A tyrosine sits at the heart of this site on a DUF2794 domain-containing protein from Alphaproteobacteria, offering its backbone to a strand of the binder and its ring to nearby side chains. The binder is a 72-residue miniprotein with two strands and two helices. Nothing here was measured: all structures and outcomes are computed predictions.

Target sequence: MKNINTISHKNINKSNLYFTRKEFSKILNYYSLGVAKGNWRDYSINFTKYEAYFHFYKNTSEKPSISIIKNKSKKNNFRVYYGFREPLFSNKLENLFSYINRKNIRLIKR

Starting binder, the first lead: SPSVIEIIEEDGSLEIRFSSEPFEELVEEELEEDEEEEGEMSPEERRERIIIRVLRELFDELIDFLEELFEQ

This is the structural model for those sequences.
């Protein structure tokens, strides 16, 4: 089982903002479908004191093509960035997934 | 060989990275061992099914690891 490796964990901060298990599962399921269809290839996840990030990458490029972000706001605690467009805010991850789908991030079949 | 998922902590932030190259090698291994179906499923559909299965297994493991680490 060498698929997961931990490089450093000296200062793990339990007060950071994290995705819950349910939130994680929803984002990872959506990500997996996109990997299978070739929409993106890599991801990164970052947990900080103020925000939790999930980035999708089309290539091994430096910039994510999509970023899903959780913050501490009570009203619309999720947002998504797609490229240079204005972000969509929502209290439901499913609305963010619908936004991505509407922007036609799937590869052109023809 | 690099791992599919790397977990890095730095200065109070936690970063998790996915590496597609070792992941693609794992998918190819699973494709060679897959004996399921045949006539009704195109090679592309079979590959998609395997990709989703492998990713779900990896992510279940990741979530379990993170829950133990963070007590969420």
């Amino acid at each position: 089982m060498k698929n997961i490796n931990t490089i450093s964990h000296k200062n793990i901060n339990k007060s950071n903002l994290y995705f819950t298990r349910k939130e994680f599962s929803k984002i990872l399921n959506y990500y997996s479908l996109g990997v299978a269809k070739g929409n993106w290839r890599d991801y990164s996840i970052n947990f900080t004191k103020y925000e939790a990030y999930f980035h999708f990458y089309k290539n091994t490029s430096e910039k994510p093509s999509i970023s899903i972000i959780k913050n501490k706001s009570k009203k619309n605690n999720f947002r998504v960035y797609y490229g240079f467009r204005e972000p969509l805010f929502s209290n439901k991850l499913e609305n963010l997934f619908s936004y991505i789908n509407r922007k036609n991030i799937r590869l052109i079949k023809r | 060989s690099p791992s599919v998922i790397e977990i890095i902590e730095e200065d109070g932030s936690l970063e998790i990275r996915f590496s597609s190259e070792p992941f693609e090698e794992l998918v190819e291994e699973e494709l060679e061992e897959d004996e399921e179906e045949e006539g009704e499923m195109s090679p592309e559909e079979r590959r998609e099914r395997i990709i989703i299965r492998v990713l779900r297994e990896l992510f279940d493991e990741l979530i379990d690891f993170l829950e133990e680490l963070f007590e969420q």

## Trial 1: Both strands and the first helix

The binder receives Glu9→Ile + Leu14→Val + Glu24→Arg. Glu9 lies against target His9, Asn11 and Ile12, Leu14 against target Phe47, and Glu24 forms a salt bridge with target Arg41.

Computed binding goes down sharply, so the starting design stays. Ile9 and Val14 both pair with the target backbone, but Arg24 finds no steady partner. Placing a positive charge near target Arg41 is a plausible cause, though it is not tested alone.

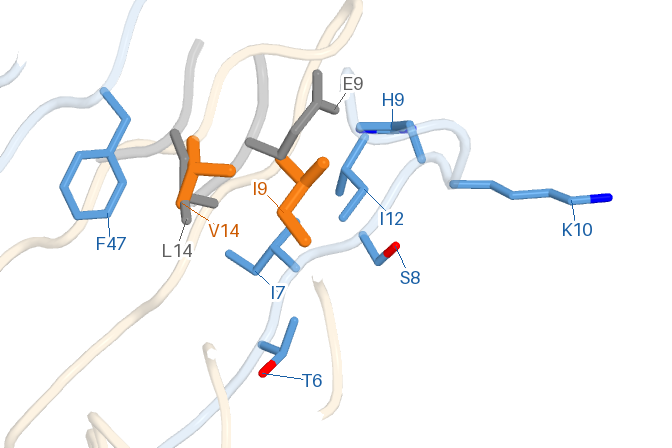
Glu9→Ile and Leu14→Val near target Ile12 and Phe47, with old side chains gray, new ones orange and target residues blue. Here and below, any dashes link polar atoms that lie close in one sampled model; only those that persist from model to model count as bonds in the text.

## Trial 2: A leucine and two phenylalanines

Next comes Leu14→Val + Phe18→His + Phe59→Ser. Leu14 touches target Phe47, Phe18 meets target Arg41 and Tyr43, and Phe59 rests on target Leu28, Tyr31 and Tyr43.

Computed binding goes up, and this design becomes the current lead. Val14 touches target Ile12 and Phe47, His18 stays on Tyr43 and hydrogen-bonds to target Tyr31, and Ser59 retains only Leu28. Smaller side chains may let the second helix settle better, but no single substitution can claim the gain.

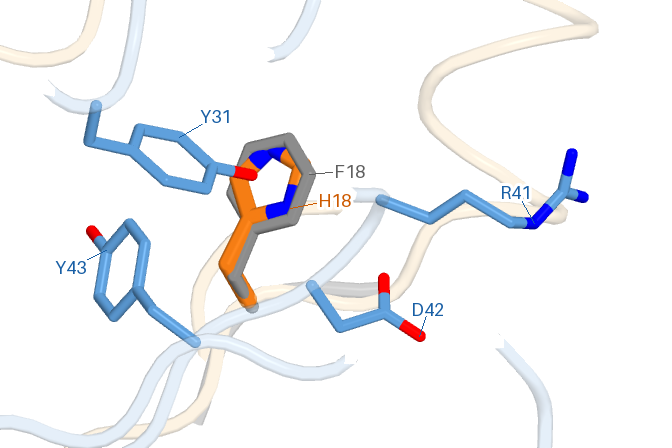
Phe18→His among target Tyr31, Arg41, Asp42 and Tyr43.

## Trial 3: A charge on the second strand

Glu15→Asn shortens and neutralizes a binder side chain that lies against target Asn46.

Computed binding holds steady, and the lead keeps Glu15. The asparagine only grazes target Ile45 and Asn46, suggesting that the original contact contributes little.

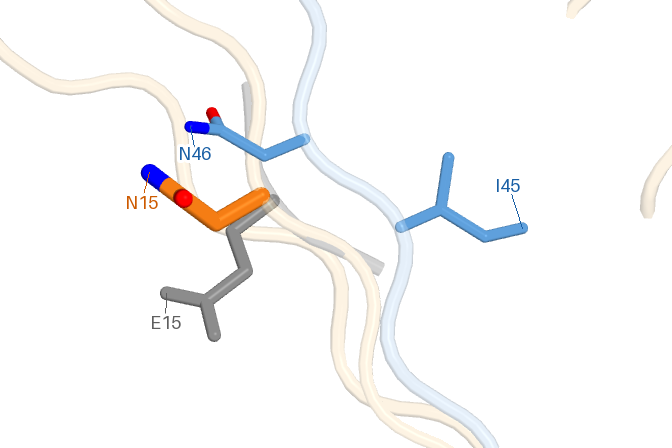
Glu15→Asn beside target Ile45 and Asn46.

## Trial 4: Moving a branch

Ile7→Leu alters a first-strand binder residue that touches target Ile4 and Thr6 and pairs with the backbone of target Asn5.

Down goes computed binding, by a large margin, and Ile7 stays. Leucine loses those contacts and merely brushes target Ile7 and Ser8. Isoleucine branches at its beta carbon, next to the backbone, a shape that favors strands and may hold this pairing in place.

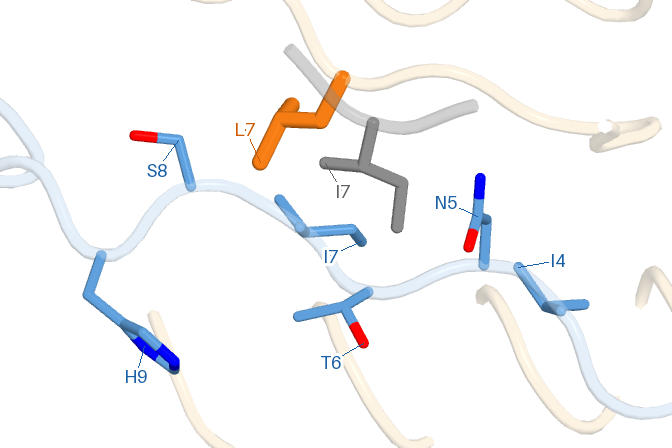
Ile7→Leu along the target segment from Ile4 to His9.

## Trial 5: The turn between the strands

Gly12→Asp adds a side chain where the binder backbone hydrogen-bonds to target Asn11 and Asn13.

Computed binding goes down, and the substitution is dropped. Asp12 loses both bonds and makes only glancing contacts. The turn probably benefits from glycine's small size or backbone freedom.

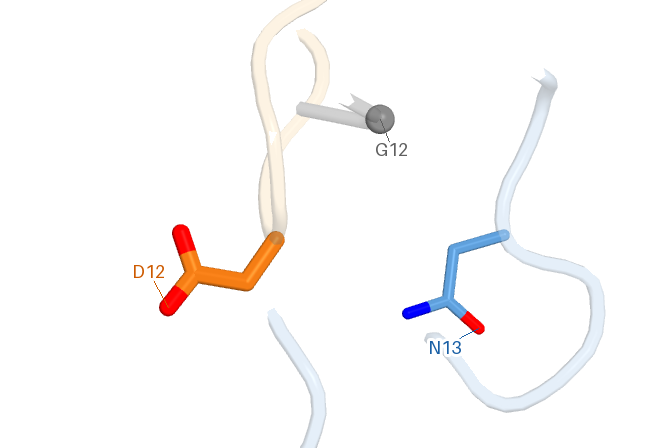
Gly12→Asp near target Asn13, with the old binder laid onto the new pose.

## Trial 6: Acid to amide

Glu48→Gln removes a charge early in the binder's second helix, where it touches target Ala36.

There is no appreciable change in computed binding, so the current lead stands. Gln48 hydrogen-bonds to the Ala36 backbone, which may simply replace an equally good bond to water.

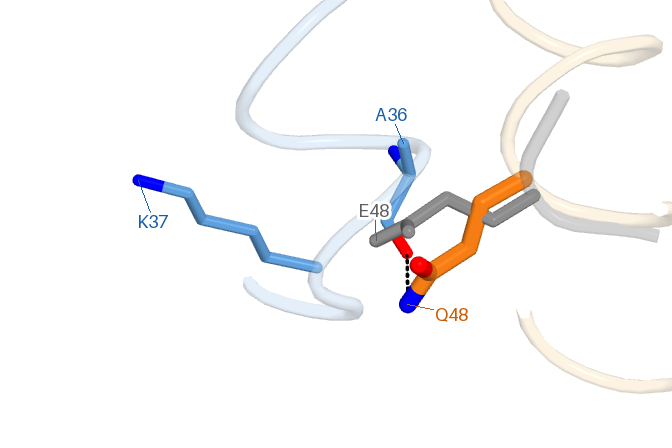
Glu48→Gln next to target Ala36 and Lys37.

## Trial 7: Beside the central tyrosine

His18→Arg replaces the binder ring that rests on target Tyr43 and hydrogen-bonds to target Tyr31.

Computed binding goes far down, and His18 is retained. Arg18 keeps both partners and adds a salt bridge to target Asp42, so its contacts do not explain the loss. A long, flexible side chain may be harder to accommodate here than a compact ring.

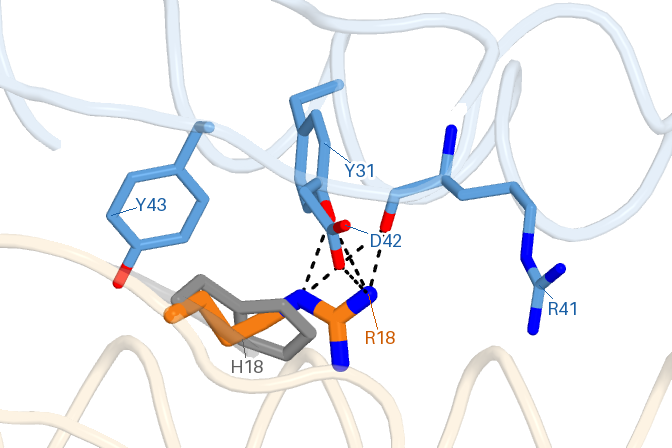
His18→Arg with target Tyr31, Arg41, Asp42 and Tyr43.

## Trial 8: Trimming the second helix

Leu62→Ala shrinks a binder residue in only light contact with target Ile4, Leu28 and Tyr43.

This sends computed binding steeply down, and Leu62 stays. Ala62 just reaches Ile4, while binder Ile16 loses target Phe47 and binder His18 loses target Tyr31. Leucine may fill space that supports the surrounding interface.

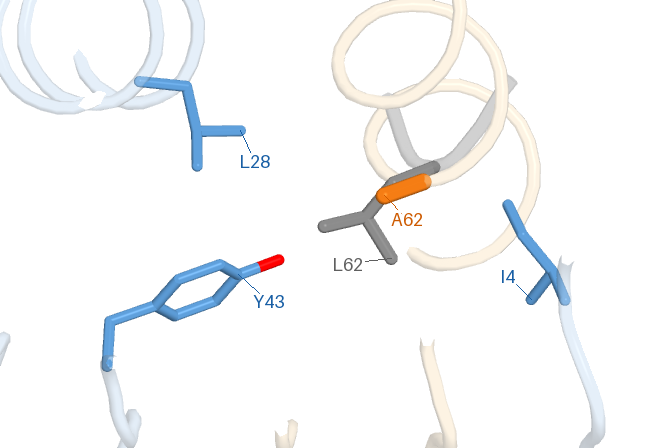
Leu62→Ala near target Ile4, Leu28 and Tyr43.

## Trial 9: Facing the target helix

Leu55→Gln puts an amide where the binder touches target Tyr31, Ser32 and Val35.

Computed binding goes up, making this the current lead. Gln55 keeps only Ser32, but binder His18 switches its hydrogen bond from target Tyr31 to Asp42, and binder Phe70 gains target Phe24 and Phe47. The benefit may come from this wider adjustment.

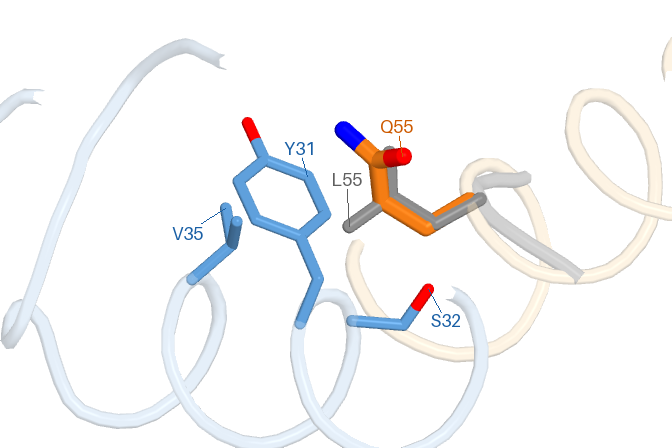
Leu55→Gln opposite target Tyr31, Ser32 and Val35.

## Trial 10: A charge at position 62

Leu62→Lys revisits the binder leucine that skims target Ile4, Leu28 and Tyr43.

Computed binding goes down heavily, leaving the lead unchanged. The binder can no longer be placed reliably. Together with the alanine result, this suggests that the position needs nonpolar bulk.

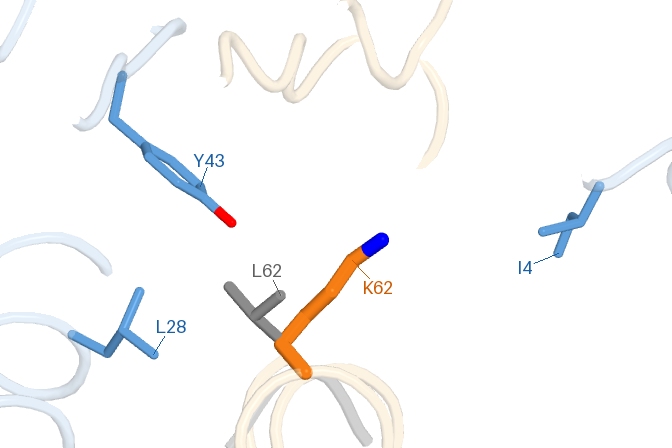
Leu62→Lys with target Ile4, Leu28 and Tyr43.

## Trial 11: Around the turn

The binder takes Glu9→Val + Asp11→Pro + Ser13→Gln. In the current lead, Glu9 grazes target Asn11 and Ile12, Asp11 has no steady partner, and Ser13 brushes target Asn16.

Computed binding stays about level, and none is carried forward. Val9 pairs with the backbone of target Ile7 and His9, Pro11 touches target Lys10, and Gln13 hydrogen-bonds to target Asn46. Losses elsewhere, including binder Gly12's bond to target Asn13, may cancel these gains.

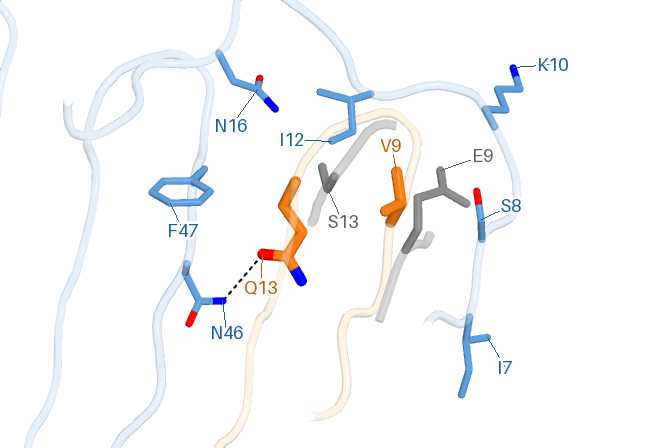
Glu9→Val and Ser13→Gln near target Ile7, Ile12, Asn16 and Asn46.

## Trial 12: A hydroxyl at position 7

Ile7→Ser changes the binder residue that now touches target Ile4 and pairs with target Asn5.

Computed binding goes a long way down, and isoleucine remains. No dependable arrangement of the complex emerges. Serine lacks both nonpolar surface and beta branching, which probably help anchor this strand.

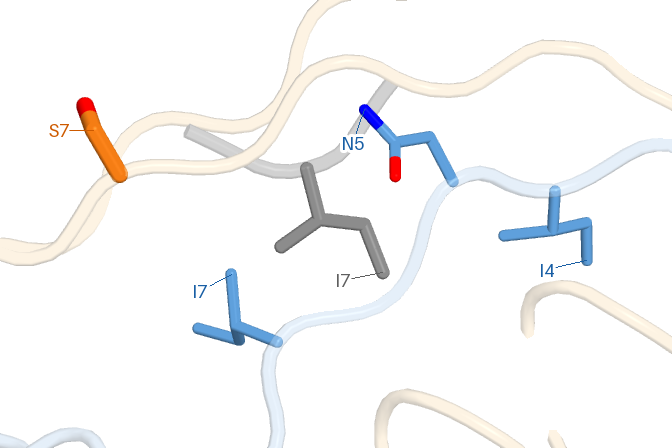
Ile7→Ser near target Ile4, Asn5 and Ile7, with the variant laid onto the earlier pose.

## Trial 13: The start of the first strand

Ile5→Asn replaces a binder residue that lies on target Ile4 and pairs with the backbone of target Asn3 and Asn5.

The swap drives computed binding sharply down and is discarded. The new asparagine preserves the pairing and hydrogen-bonds to target Tyr43, but loses Ile4. A polar bond seems a poor trade for hydrophobic contact here.

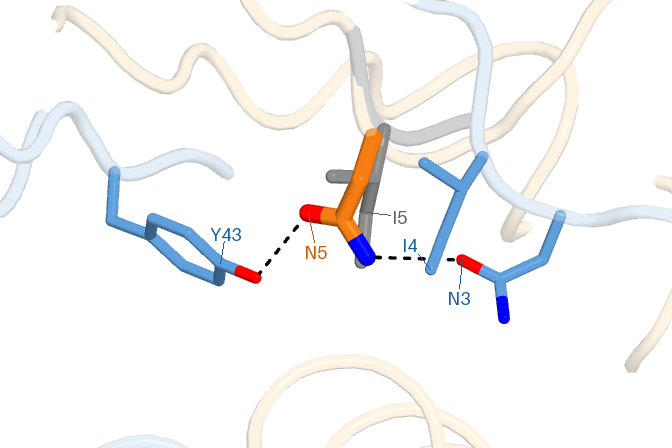
Ile5→Asn among target Asn3, Ile4 and Tyr43.

## Trial 14: A strand and both helices

This trial combines Ile16→Thr + Phe23→Met + Ile51→Pro. Binder Ile16 sits on target Ile45 and Phe47, Phe23 on target Val35, and Ile51 on target Val35 and Ala36.

Computed binding goes down greatly, and the current lead stands. The pose is too uncertain to read. Proline may break the helix and threonine may weaken the hydrophobic patch, but the three effects cannot be separated.

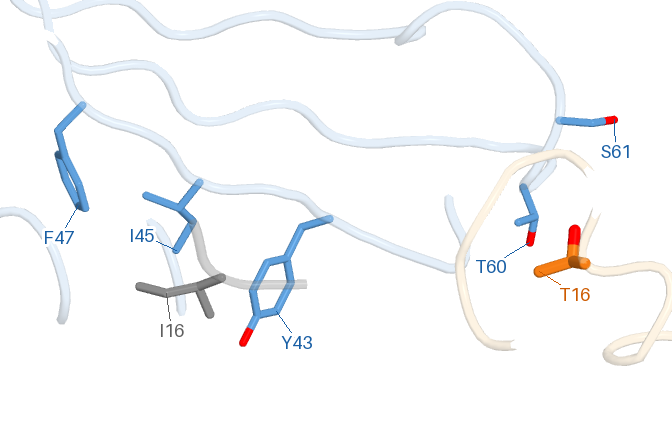
Ile16→Thr near target Tyr43, Ile45 and Phe47, with the variant laid onto the earlier pose.

## Trial 15: One carbon fewer

Ile7→Val trims the binder residue that meets target Ile4 and the Asn5 backbone.

Computed binding is essentially unmoved, so the lead keeps isoleucine. Val7 pairs with target Asn5 and Ile7 and touches Thr6. Since valine is tolerated where leucine and serine are not, beta branching appears to be what matters.

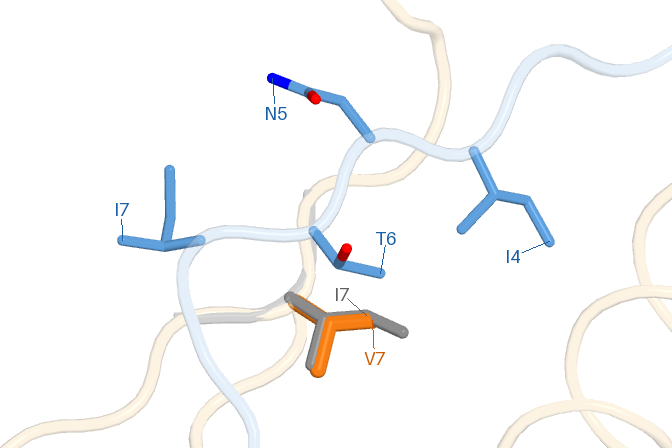
Ile7→Val along target Ile4, Asn5, Thr6 and Ile7.

## Trial 16: Three tyrosines

The substitutions are Gly12→Tyr + Ser20→Tyr + Ile63→Tyr. Binder Gly12 pairs with target Asn13, Ser20 touches target Arg41 and hydrogen-bonds to Asp42, and Ile63 nestles among target Arg21, Phe24, Ser25 and Leu28.

Together they take computed binding far down, and none is kept. Tyr12 bonds to target Asn16 instead, Tyr20 loses the side-chain bond to Asp42, and Tyr63 loses Ser25 and Leu28. Binder Glu24's salt bridge also disappears. Crowding is a likely cause, though which ring is responsible is unknown.

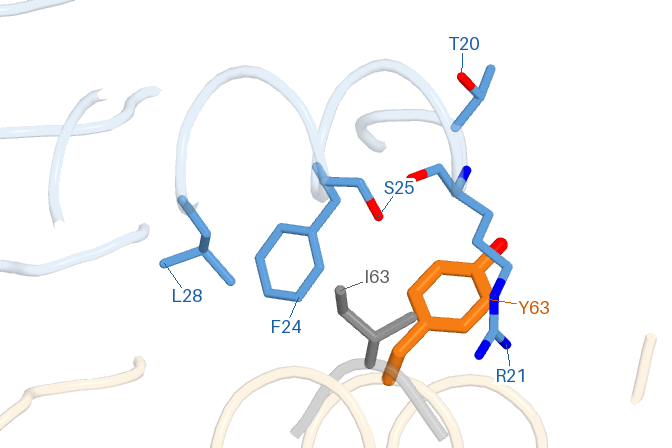
Ile63→Tyr against target Arg21, Phe24, Ser25 and Leu28.

## What this target wants

The best design is the lead from trial 9, carrying Leu14→Val + Phe18→His + Leu55→Gln + Phe59→Ser. Its computed binding is far above that of the starting binder, and its interface is predicted with confidence.

Final binder: SPSVIEIIEEDGSVEIRHSSEPFEELVEEELEEDEEEEGEMSPEERRERIIIRVQRELSDELIDFLEELFEQ

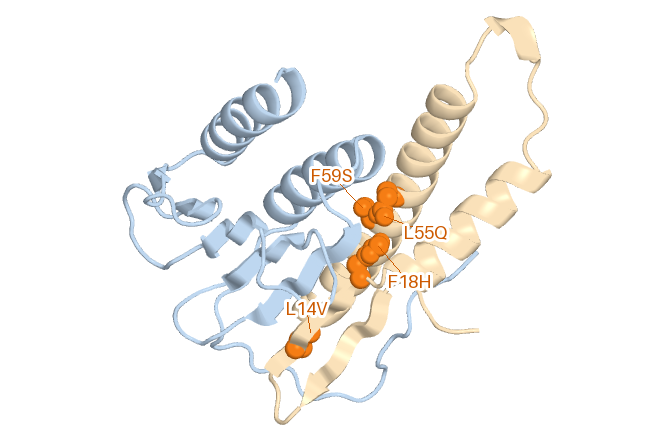
The final complex, with the target pale blue, the binder pale orange and the substituted side chains as orange spheres.

The predictions favor a binder that pairs one strand with the target's N-terminal segment and another with its Tyr43 strand. They prefer a hydrophobic side chain at binder position 5, a nonpolar, beta-branched one at 7, glycine at 12, and histidine over arginine at 18. Binder Val14 and Ile16 cover target Phe47.

On the binder's second helix, they favor glutamine over leucine at 55 and nonpolar bulk at 62, and accommodate serine at 59. Binder Ile63, Leu66 and Phe70 cover the patch around target Phe24, while Glu24 pairs with target Arg41, and Asp64 and Glu67 with target Arg21, though none of these is tested alone.

The predictions argue against small polar residues at 5 and 7, and against shrinking or charging position 62. More tentatively, they disfavor a positive charge at 24, proline within the second helix and added bulky rings. Extra hydrogen bonds alone do not reliably raise computed binding.